# Antibody substitutions against a CDGSH-type iron sulfur-containing domain

Target, iron sulfur-containing domain, CDGSH-type: MAEETVKITVRPNGPLRVEGAIHLVDADGQEWDLTGKPAVSLCRCGASEKRPFCDGAHNRVGFQCMTSPGNLT

Starting antibody Fv, heavy chain (HC) and light chain (LC), each numbered sequentially: VH: QVQLVQSGAEVKKPGSSVKVSCKASGYTETDGDFSWVRQAPGQGLEWIGGIGTYYGLTNYNAKFQGRVTITVDKSTTTAYMELSSLRSEDTAVYFCAREDADFYADTMDVWGQGTTVTVSS VL: DIQMTQSPSSLSASVGDRVTITCKASQSIYDELAWYQQKPGKAPKFLIYAAKYRHSGVPDRFSGSGSGTDFTLTISSLQPEDFATYFCQQGFTSPETFGQGTKLEIK

Folding the sequences together gives this model.
Amino acid sequence: MAEETVKITVRPNGPLRVEGAIHLVDADGQEWDLTGKPAVSLCRCGASEKRPFCDGAHNRVGFQCMTSPGNLT
Amino acid sequence: QVQLVQSGAEVKKPGSSVKVSCKASGYTETDGDFSWVRQAPGQGLEWIGGIGTYYGLTNYNAKFQGRVTITVDKSTTTAYMELSSLRSEDTAVYFCAREDADFYADTMDVWGQGTTVTVSS
Amino acid sequence: DIQMTQSPSSLSASVGDRVTITCKASQSIYDELAWYQQKPGKAPKFLIYAAKYRHSGVPDRFSGSGSGTDFTLTISSLQPEDFATYFCQQGFTSPETFGQGTKLEIK
Repeated sequence: MAEETVKITVRPNGPLRVEGAIHLVDADGQEWDLTGKPAVSLCRCGASEKRPFCDGAHNRVGFQCMTSPGNLT
Repeated sequence: QVQLVQSGAEVKKPGSSVKVSCKASGYTETDGDFSWVRQAPGQGLEWIGGIGTYYGLTNYNAKFQGRVTITVDKSTTTAYMELSSLRSEDTAVYFCAREDADFYADTMDVWGQGTTVTVSS
Repeated sequence: DIQMTQSPSSLSASVGDRVTITCKASQSIYDELAWYQQKPGKAPKFLIYAAKYRHSGVPDRFSGSGSGTDFTLTISSLQPEDFATYFCQQGFTSPETFGQGTKLEIK
């Protein structure tokens, strides 16, 4: 298997899905404890009540962001 | 352990309203949203809508838009679902559920016991 | 709305059997699929999220796979307590929708 590869998926109209072991730190260098979490979702919409984590708020505010690598120029 | 306890069974006439409560106990004040799902007798599960506990943002299944209001009382950590203009096809068990237990939103990891609502003439 | 279609509607199996339940989405939901177990008269119980990850406390015999539109739940060695109805649920877009359920009966 591919060891220690982190996969980040940009959900259409939704969060970043992160699969794999990561260090998530705040601006002061303090780290979230993600022990036992093989996957997390990070907010893109800015409306999550649990920022930086997704809580489904992208659906509640109608967040619209569809993108792919071909759309980035 | 987070638990969700719902209000008791209701028998209602067509055209009336019902308000079901869902009280969270345990550590839930900042950690989750409430969703409402119903299950008619012998049928599958149908999502009604949800609400965030801090900002009170809602989204509703369009099927229920205009008839449903979901609210939360942050001081008691209690969500409410009110369904108006009741019809016989609204007879169902109504569940509340909490989302985002594993930092992976749009799932329902803790469920209330269900509240049976019977609409009959 | 995204329709979720489960197969089979019901099945019978013996303790120790390997069983597979499928769920098909009407459009791609990527990996945004959850599985739930429901016993008669009870609320659903959360089993699998993101198509493949077990919720805390779910036995290893439960596994999920798939992405896009086609998903499976597998119970590798069926136990007597696994008698239940199983539902898939998409969380990709509003409204969240459930499959119609698969009733698993123990022979």

All structures were computer models, and all effects on binding were predicted from them rather than measured.

## The heavy-chain loops and neighboring light-chain sites

The first trial changed HC leucine 57 to proline in CDR-H2 and HC phenylalanine 103 to serine in CDR-H3. The starting design was predicted to be the better binder and remained the incumbent. Neither antibody could be placed reliably on the target, so contacts could not explain the difference.

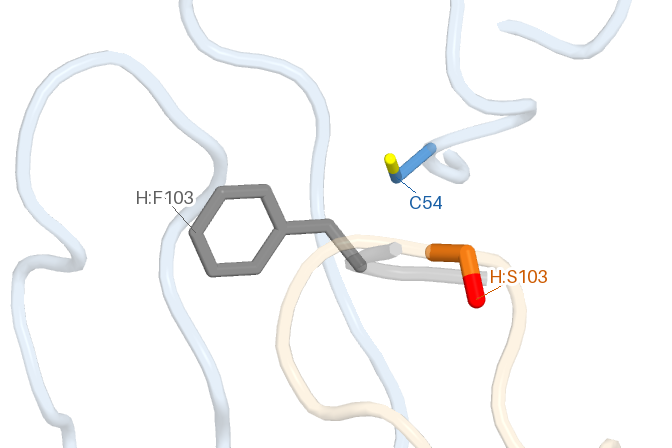
HC phenylalanine 103 to serine near target Cys54, with the old binder overlaid on the new pose, the old side chain gray, the new one orange and the target blue. These views use one predicted model apiece and draw its polar contacts as dashes; the text follows the consensus of the predictions, so the two can differ.

The second trial changed HC aspartate 100 to tyrosine in CDR-H3 and LC lysine 52 to threonine in CDR-L2. With these substitutions applied, predicted binding went down. Each removed a charge, but the model settled on no clear binding mode, and the cause stayed unknown.

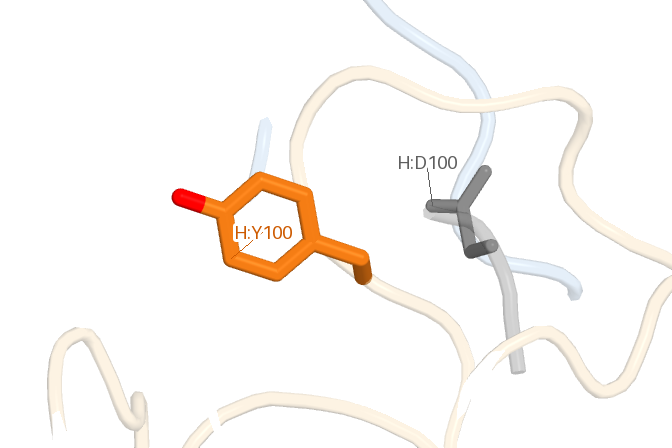
HC aspartate 100 to tyrosine, with the old binder overlaid on the new pose and no target residue near enough to draw.

The third trial paired HC aspartate 100 to tyrosine with LC phenylalanine 92 to valine in CDR-L3. The variant was expected to bind less readily than the incumbent, and its position on the target was uncertain. HC Tyr100 had now appeared in two losing pairs, although never alone.

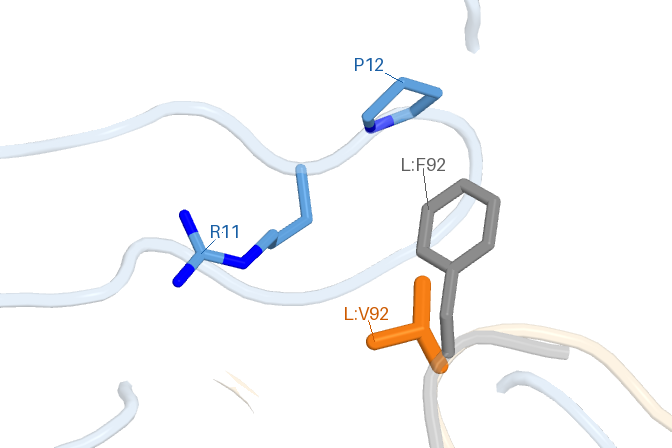
LC phenylalanine 92 to valine, with target Arg11 and Pro12.

The fourth trial changed HC aspartate 100 to glutamate and, in the framework, LC tyrosine 49 to valine. The predicted effect was unfavorable. Glutamate kept the negative charge on a longer side chain, while valine removed an aromatic ring. No dependable complex showed which mattered.

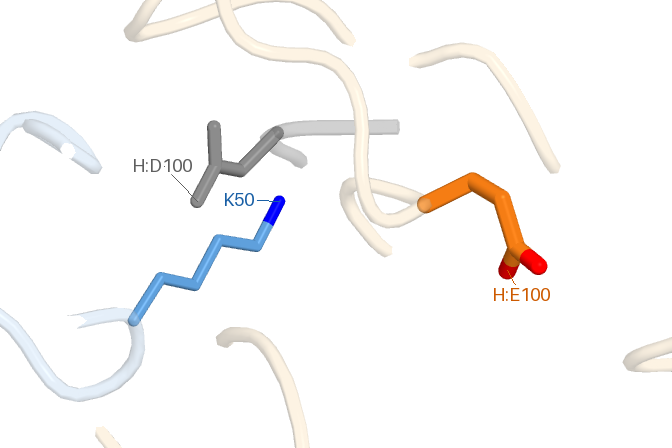
HC aspartate 100 to glutamate near target Lys50, with the old binder overlaid on the new pose.

The fifth trial changed HC phenylalanine 103 to valine and LC tyrosine 49 to methionine. The incumbent was again modelled as the better binder. Both substitutions exchanged a flat ring for a nonaromatic hydrophobic group, but the interface was too uncertain to link the loss to either.

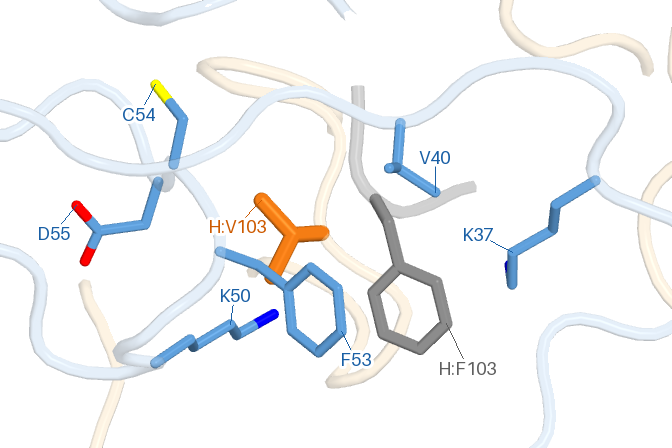
HC phenylalanine 103 to valine, with target residues including Lys37, Val40 and Phe53.

The sixth trial changed HC tyrosine 104 to phenylalanine in CDR-H3 and LC glutamate 32 to aspartate in CDR-L1. Predicted binding stayed roughly flat. Unlike the incumbent, this variant had a defined interface. HC Phe104 rested against target Arg17 and Ala39, and the shortened acid, LC Asp32, formed salt bridges with target Arg11 and Arg17. These chemically plausible contacts brought no clear advantage, and the starting design was retained.

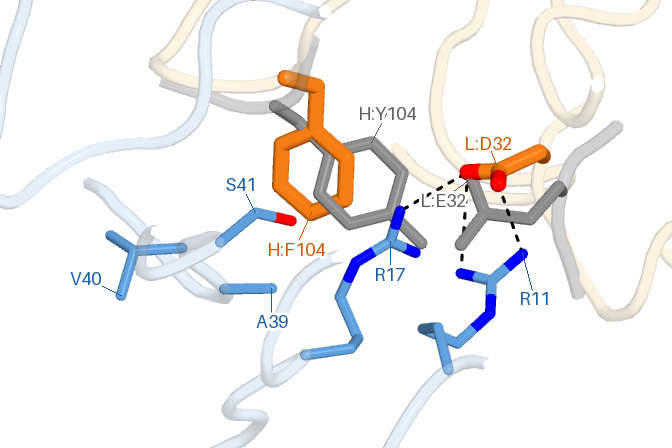
HC tyrosine 104 to phenylalanine and LC glutamate 32 to aspartate, with target Arg11, Arg17, Ala39, Val40 and Ser41.

The seventh trial changed HC threonine 58 to proline in CDR-H2, along with HC aspartate 100 to asparagine and HC aspartate 106 to phenylalanine in CDR-H3. The antibody was now predicted to bind less readily. Removing two acids may have been costly against a target surface carrying several basic residues, but there was no reliable placement to support that inference.

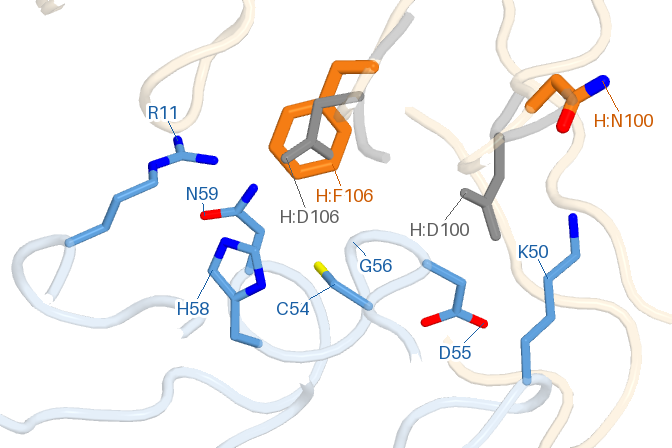
HC aspartate 106 to phenylalanine and HC aspartate 100 to asparagine, with target residues including Arg11, Lys50, Cys54 and Asp55.

## CDR-H1, CDR-H2 and the light-chain loops

The eighth trial changed HC glycine 32 to glutamate in CDR-H1 and HC glycine 52 to lysine in CDR-H2. The pair was computed to be unfavorable. Replacing glycine adds bulk and restricts the backbone, which might have disturbed either loop. The binding mode remained unresolved and gave no further clue.

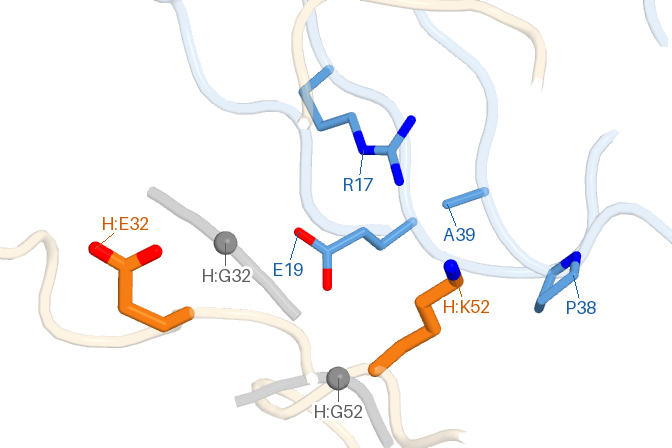
HC glycine 52 to lysine and HC glycine 32 to glutamate, with target Arg17, Glu19, Pro38 and Ala39 and the old binder overlaid on the new pose.

The ninth trial changed HC aspartate 33 to tyrosine in CDR-H1, LC glutamate 32 to aspartate, and LC glutamate 96 to tyrosine in CDR-L3. The variant was predicted to outperform the incumbent, and all three substitutions were carried forward.

Where the incumbent had offered no trustworthy contacts, HC Tyr33 now lay against target Arg60. LC Asp32 met target Arg11 and formed a salt bridge with it, while LC Tyr96 only grazed target Gly56 and Asn59. LC Asp32 was common to both variants that had gained a defined interface, suggesting that the shorter acid helped orient the antibody. Its earlier pairing had brought no gain, however, so either tyrosine may also have contributed.

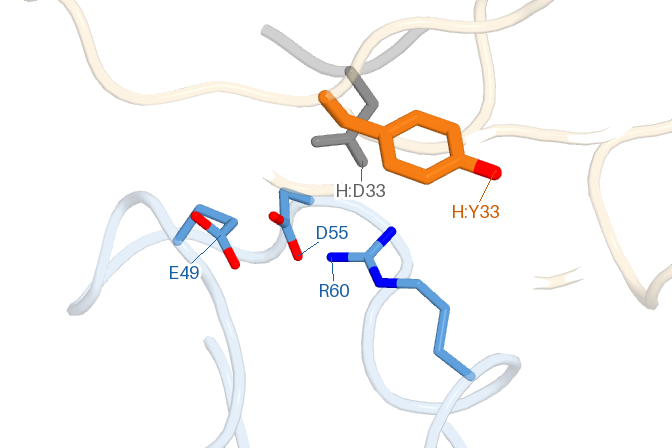
HC aspartate 33 to tyrosine, with target Glu49, Asp55 and Arg60.

The tenth trial changed LC tyrosine 53 to proline in CDR-L2 and LC tyrosine 96 to valine. Predicted binding fell sharply, and the incumbent stood. LC Tyr53 had hydrogen-bonded to target Glu19 and lain across Glu19, Pro38 and Ala39, whereas LC Tyr96 had made only marginal contact. After the substitutions, the antibody could no longer be placed with confidence. Proline lacks both the aromatic face and the hydroxyl, which made position 53 the likelier cause, although it was not tested alone.

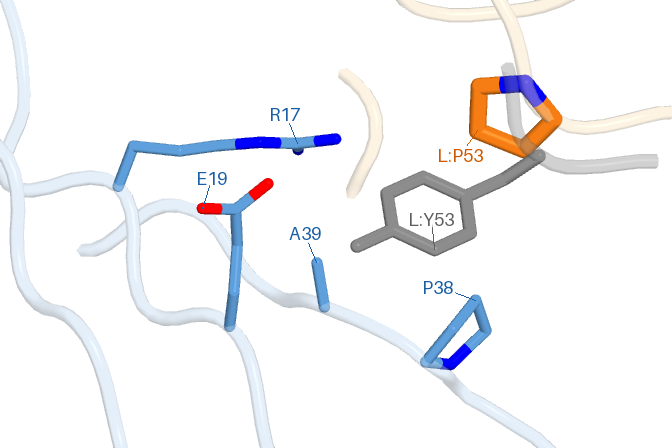
LC tyrosine 53 to proline, with target Arg17, Glu19, Pro38 and Ala39.

## The target's hydrophobic patch and Glu49 loop

The eleventh trial changed HC tyrosine 54 to lysine in CDR-H2 and HC phenylalanine 103 to tyrosine. The resulting antibody was predicted to bind more readily and became the incumbent.

The contacts at both positions were unchanged and did not explain the gain. HC Lys54, like the tyrosine before it, lay against target Glu49 and hydrogen-bonded to it through the HC backbone. HC Tyr103 still occupied the largely hydrophobic patch of target Leu34, Lys37, Val40 and Phe53, and kept a backbone-to-backbone hydrogen bond with target Ser41. A positive charge near Glu49 may have helped, although no salt bridge appeared.

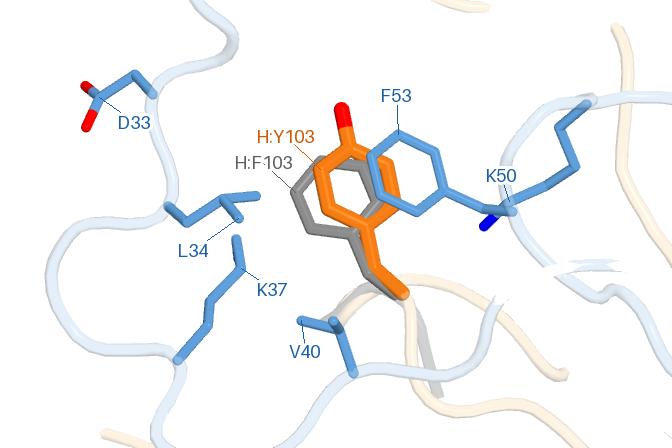
HC phenylalanine 103 to tyrosine, with target residues including Leu34, Lys37, Val40 and Phe53.

The twelfth trial changed HC aspartate 102 to arginine and HC tyrosine 103 to proline, both in CDR-H3. The predicted effect was strongly unfavorable, and neither was kept.

HC Pro103 retained the backbone bond with target Ser41 but reached only Val40 of the patch. HC position 102 traded faint contacts with target Lys37, Ala39 and Val40 for faint ones with Lys50 and Cys54. Elsewhere, HC Tyr104 lost its backbone hydrogen bond to target Ser41, and LC Asp32 and LC Tyr53 lost their close fit against target Arg11 and Glu19, respectively. Removing the ring and reversing a charge near target lysines may together have shifted the antibody.

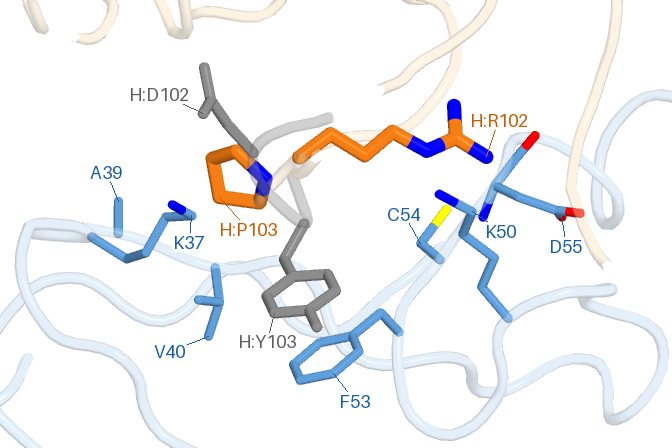
HC tyrosine 103 to proline and HC aspartate 102 to arginine, with target residues including Lys37, Val40, Lys50 and Phe53.

The thirteenth trial changed HC aspartate 31 to serine and HC tyrosine 33 to isoleucine, both in CDR-H1. This variant surpassed the incumbent as a predicted binder and replaced it. HC Ile33 kept the contact with target Arg60 and added one with Asp55, so a compact branched side chain may have fitted better than the ring. HC position 31 had no consistent contact before or after, although an effect from losing its charge could not be excluded.

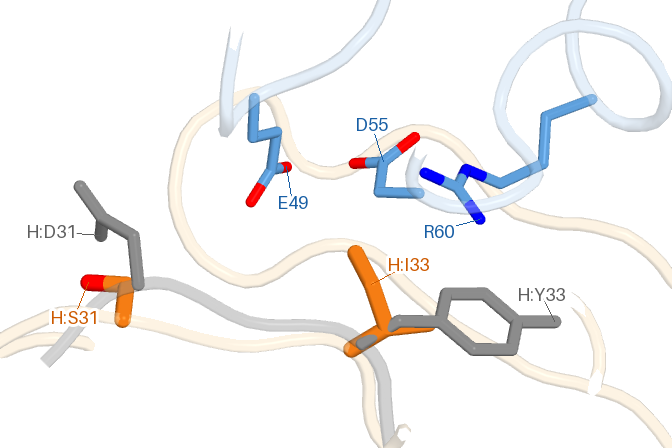
HC tyrosine 33 to isoleucine and HC aspartate 31 to serine, with target Glu49, Asp55 and Arg60.

The fourteenth trial changed HC tyrosine 55 to arginine in CDR-H2 and HC tyrosine 103 to lysine. With both applied, computed binding dropped steeply, and the pair was discarded.

HC Tyr55 had rested on target Glu49 and hydrogen-bonded to target Arg51. Arginine kept the backbone bond to Glu49 and reached target Ala47, bonding to its backbone, but brought a positive charge close to Arg51. HC Lys103 lost the patch and the Ser41 bond, merely brushing target Lys37. Salt bridges from HC Asp102 to target Lys37 and from HC Asp106 to target Arg17 also disappeared, as did the close fit of LC Asp32 against target Arg11. Charge repulsion and lost aromatic contact probably outweighed a new salt bridge between LC Asp31 and target Arg17.

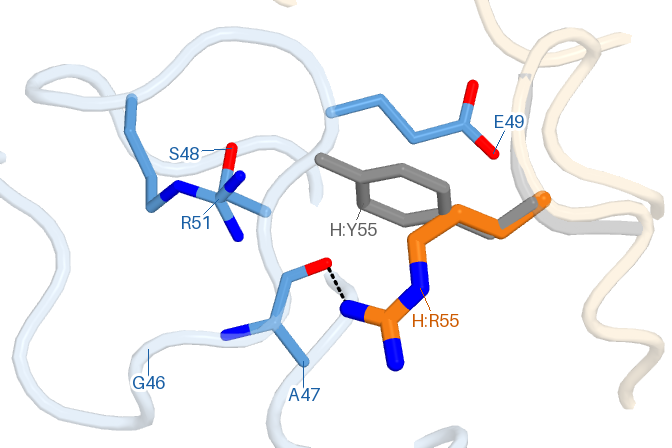
HC tyrosine 55 to arginine, with target Gly46, Ala47, Ser48, Glu49 and Arg51.

The fifteenth trial changed HC glycine 32 to tyrosine in CDR-H1 and HC threonine 53 to serine in CDR-H2. The antibody was expected to bind more readily, and both substitutions were kept. HC position 32 still only skimmed target Glu49, and HC position 53 retained its backbone hydrogen bond to that residue. The new contact was a hydrogen bond from HC Ser31 to Glu49, suggesting that one or both substitutions acted indirectly by adjusting the loops.

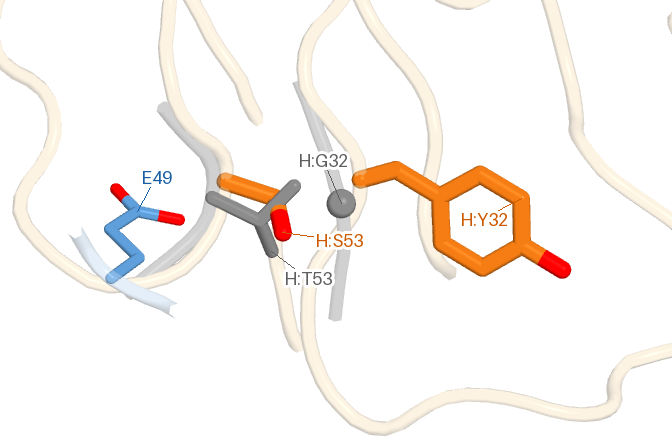
HC threonine 53 to serine and HC glycine 32 to tyrosine, with target Glu49.

## The interface as a whole

The design from the fifteenth trial was the best overall. It had a confidently modelled interface and was predicted to bind far better than the starting antibody.

Final sequences: VH: QVQLVQSGAEVKKPGSSVKVSCKASGYTETSYIFSWVRQAPGQGLEWIGGIGSKYGLTNYNAKFQGRVTITVDKSTTTAYMELSSLRSEDTAVYFCAREDADYYADTMDVWGQGTTVTVSS VL: DIQMTQSPSSLSASVGDRVTITCKASQSIYDDLAWYQQKPGKAPKFLIYAAKYRHSGVPDRFSGSGSGTDFTLTISSLQPEDFATYFCQQGFTSPYTFGQGTKLEIK

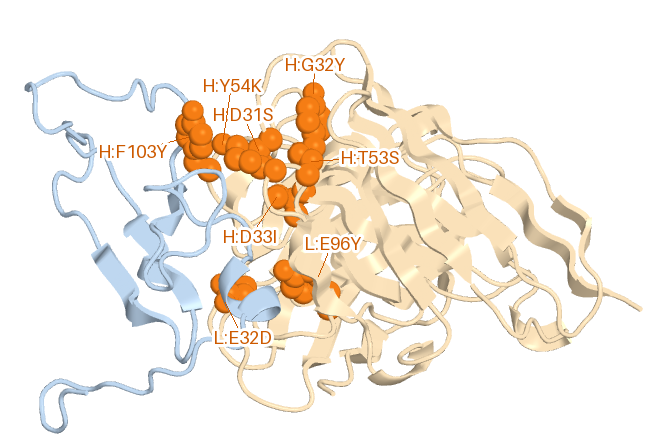
The whole final complex, with the target pale blue, the binder pale orange and side chains that differ from the start as orange spheres.

Because substitutions always came in groups, preferences at single positions remained inferences. The predictions favored an aromatic residue at HC 103 on the patch of target Leu34, Lys37, Val40 and Phe53, with HC Tyr104 beside it and both backbones bonded to target Ser41. They also favored tyrosines at HC 55 and LC 53, which combined surface contact with hydrogen bonds to target Arg51 and Glu19, respectively. Target Glu49 was held by the backbone of HC 53 to 55 and by a small polar serine at HC 31. A branched hydrophobic residue at HC 33 suited target Asp55 and Arg60, and LC Tyr96 hydrogen-bonded to target Asn59.

The favored design also matched the target's charges. LC Asp32 paired with target Arg11 and Arg17, HC Asp106 with target Arg17, HC Asp102 with target Lys37, and LC Lys52 with target Glu19. The predictions disfavored combinations that replaced HC Asp100, whose backbone bonded to target Lys50 in the final model, or removed the rings of LC Tyr49 and LC Phe92, which lay on target Pro38 and Pro12, respectively. They weighed most heavily against combinations that put proline at LC 53, proline or lysine at HC 103, or arginine at HC 55 or HC 102 near the target's own positive charges.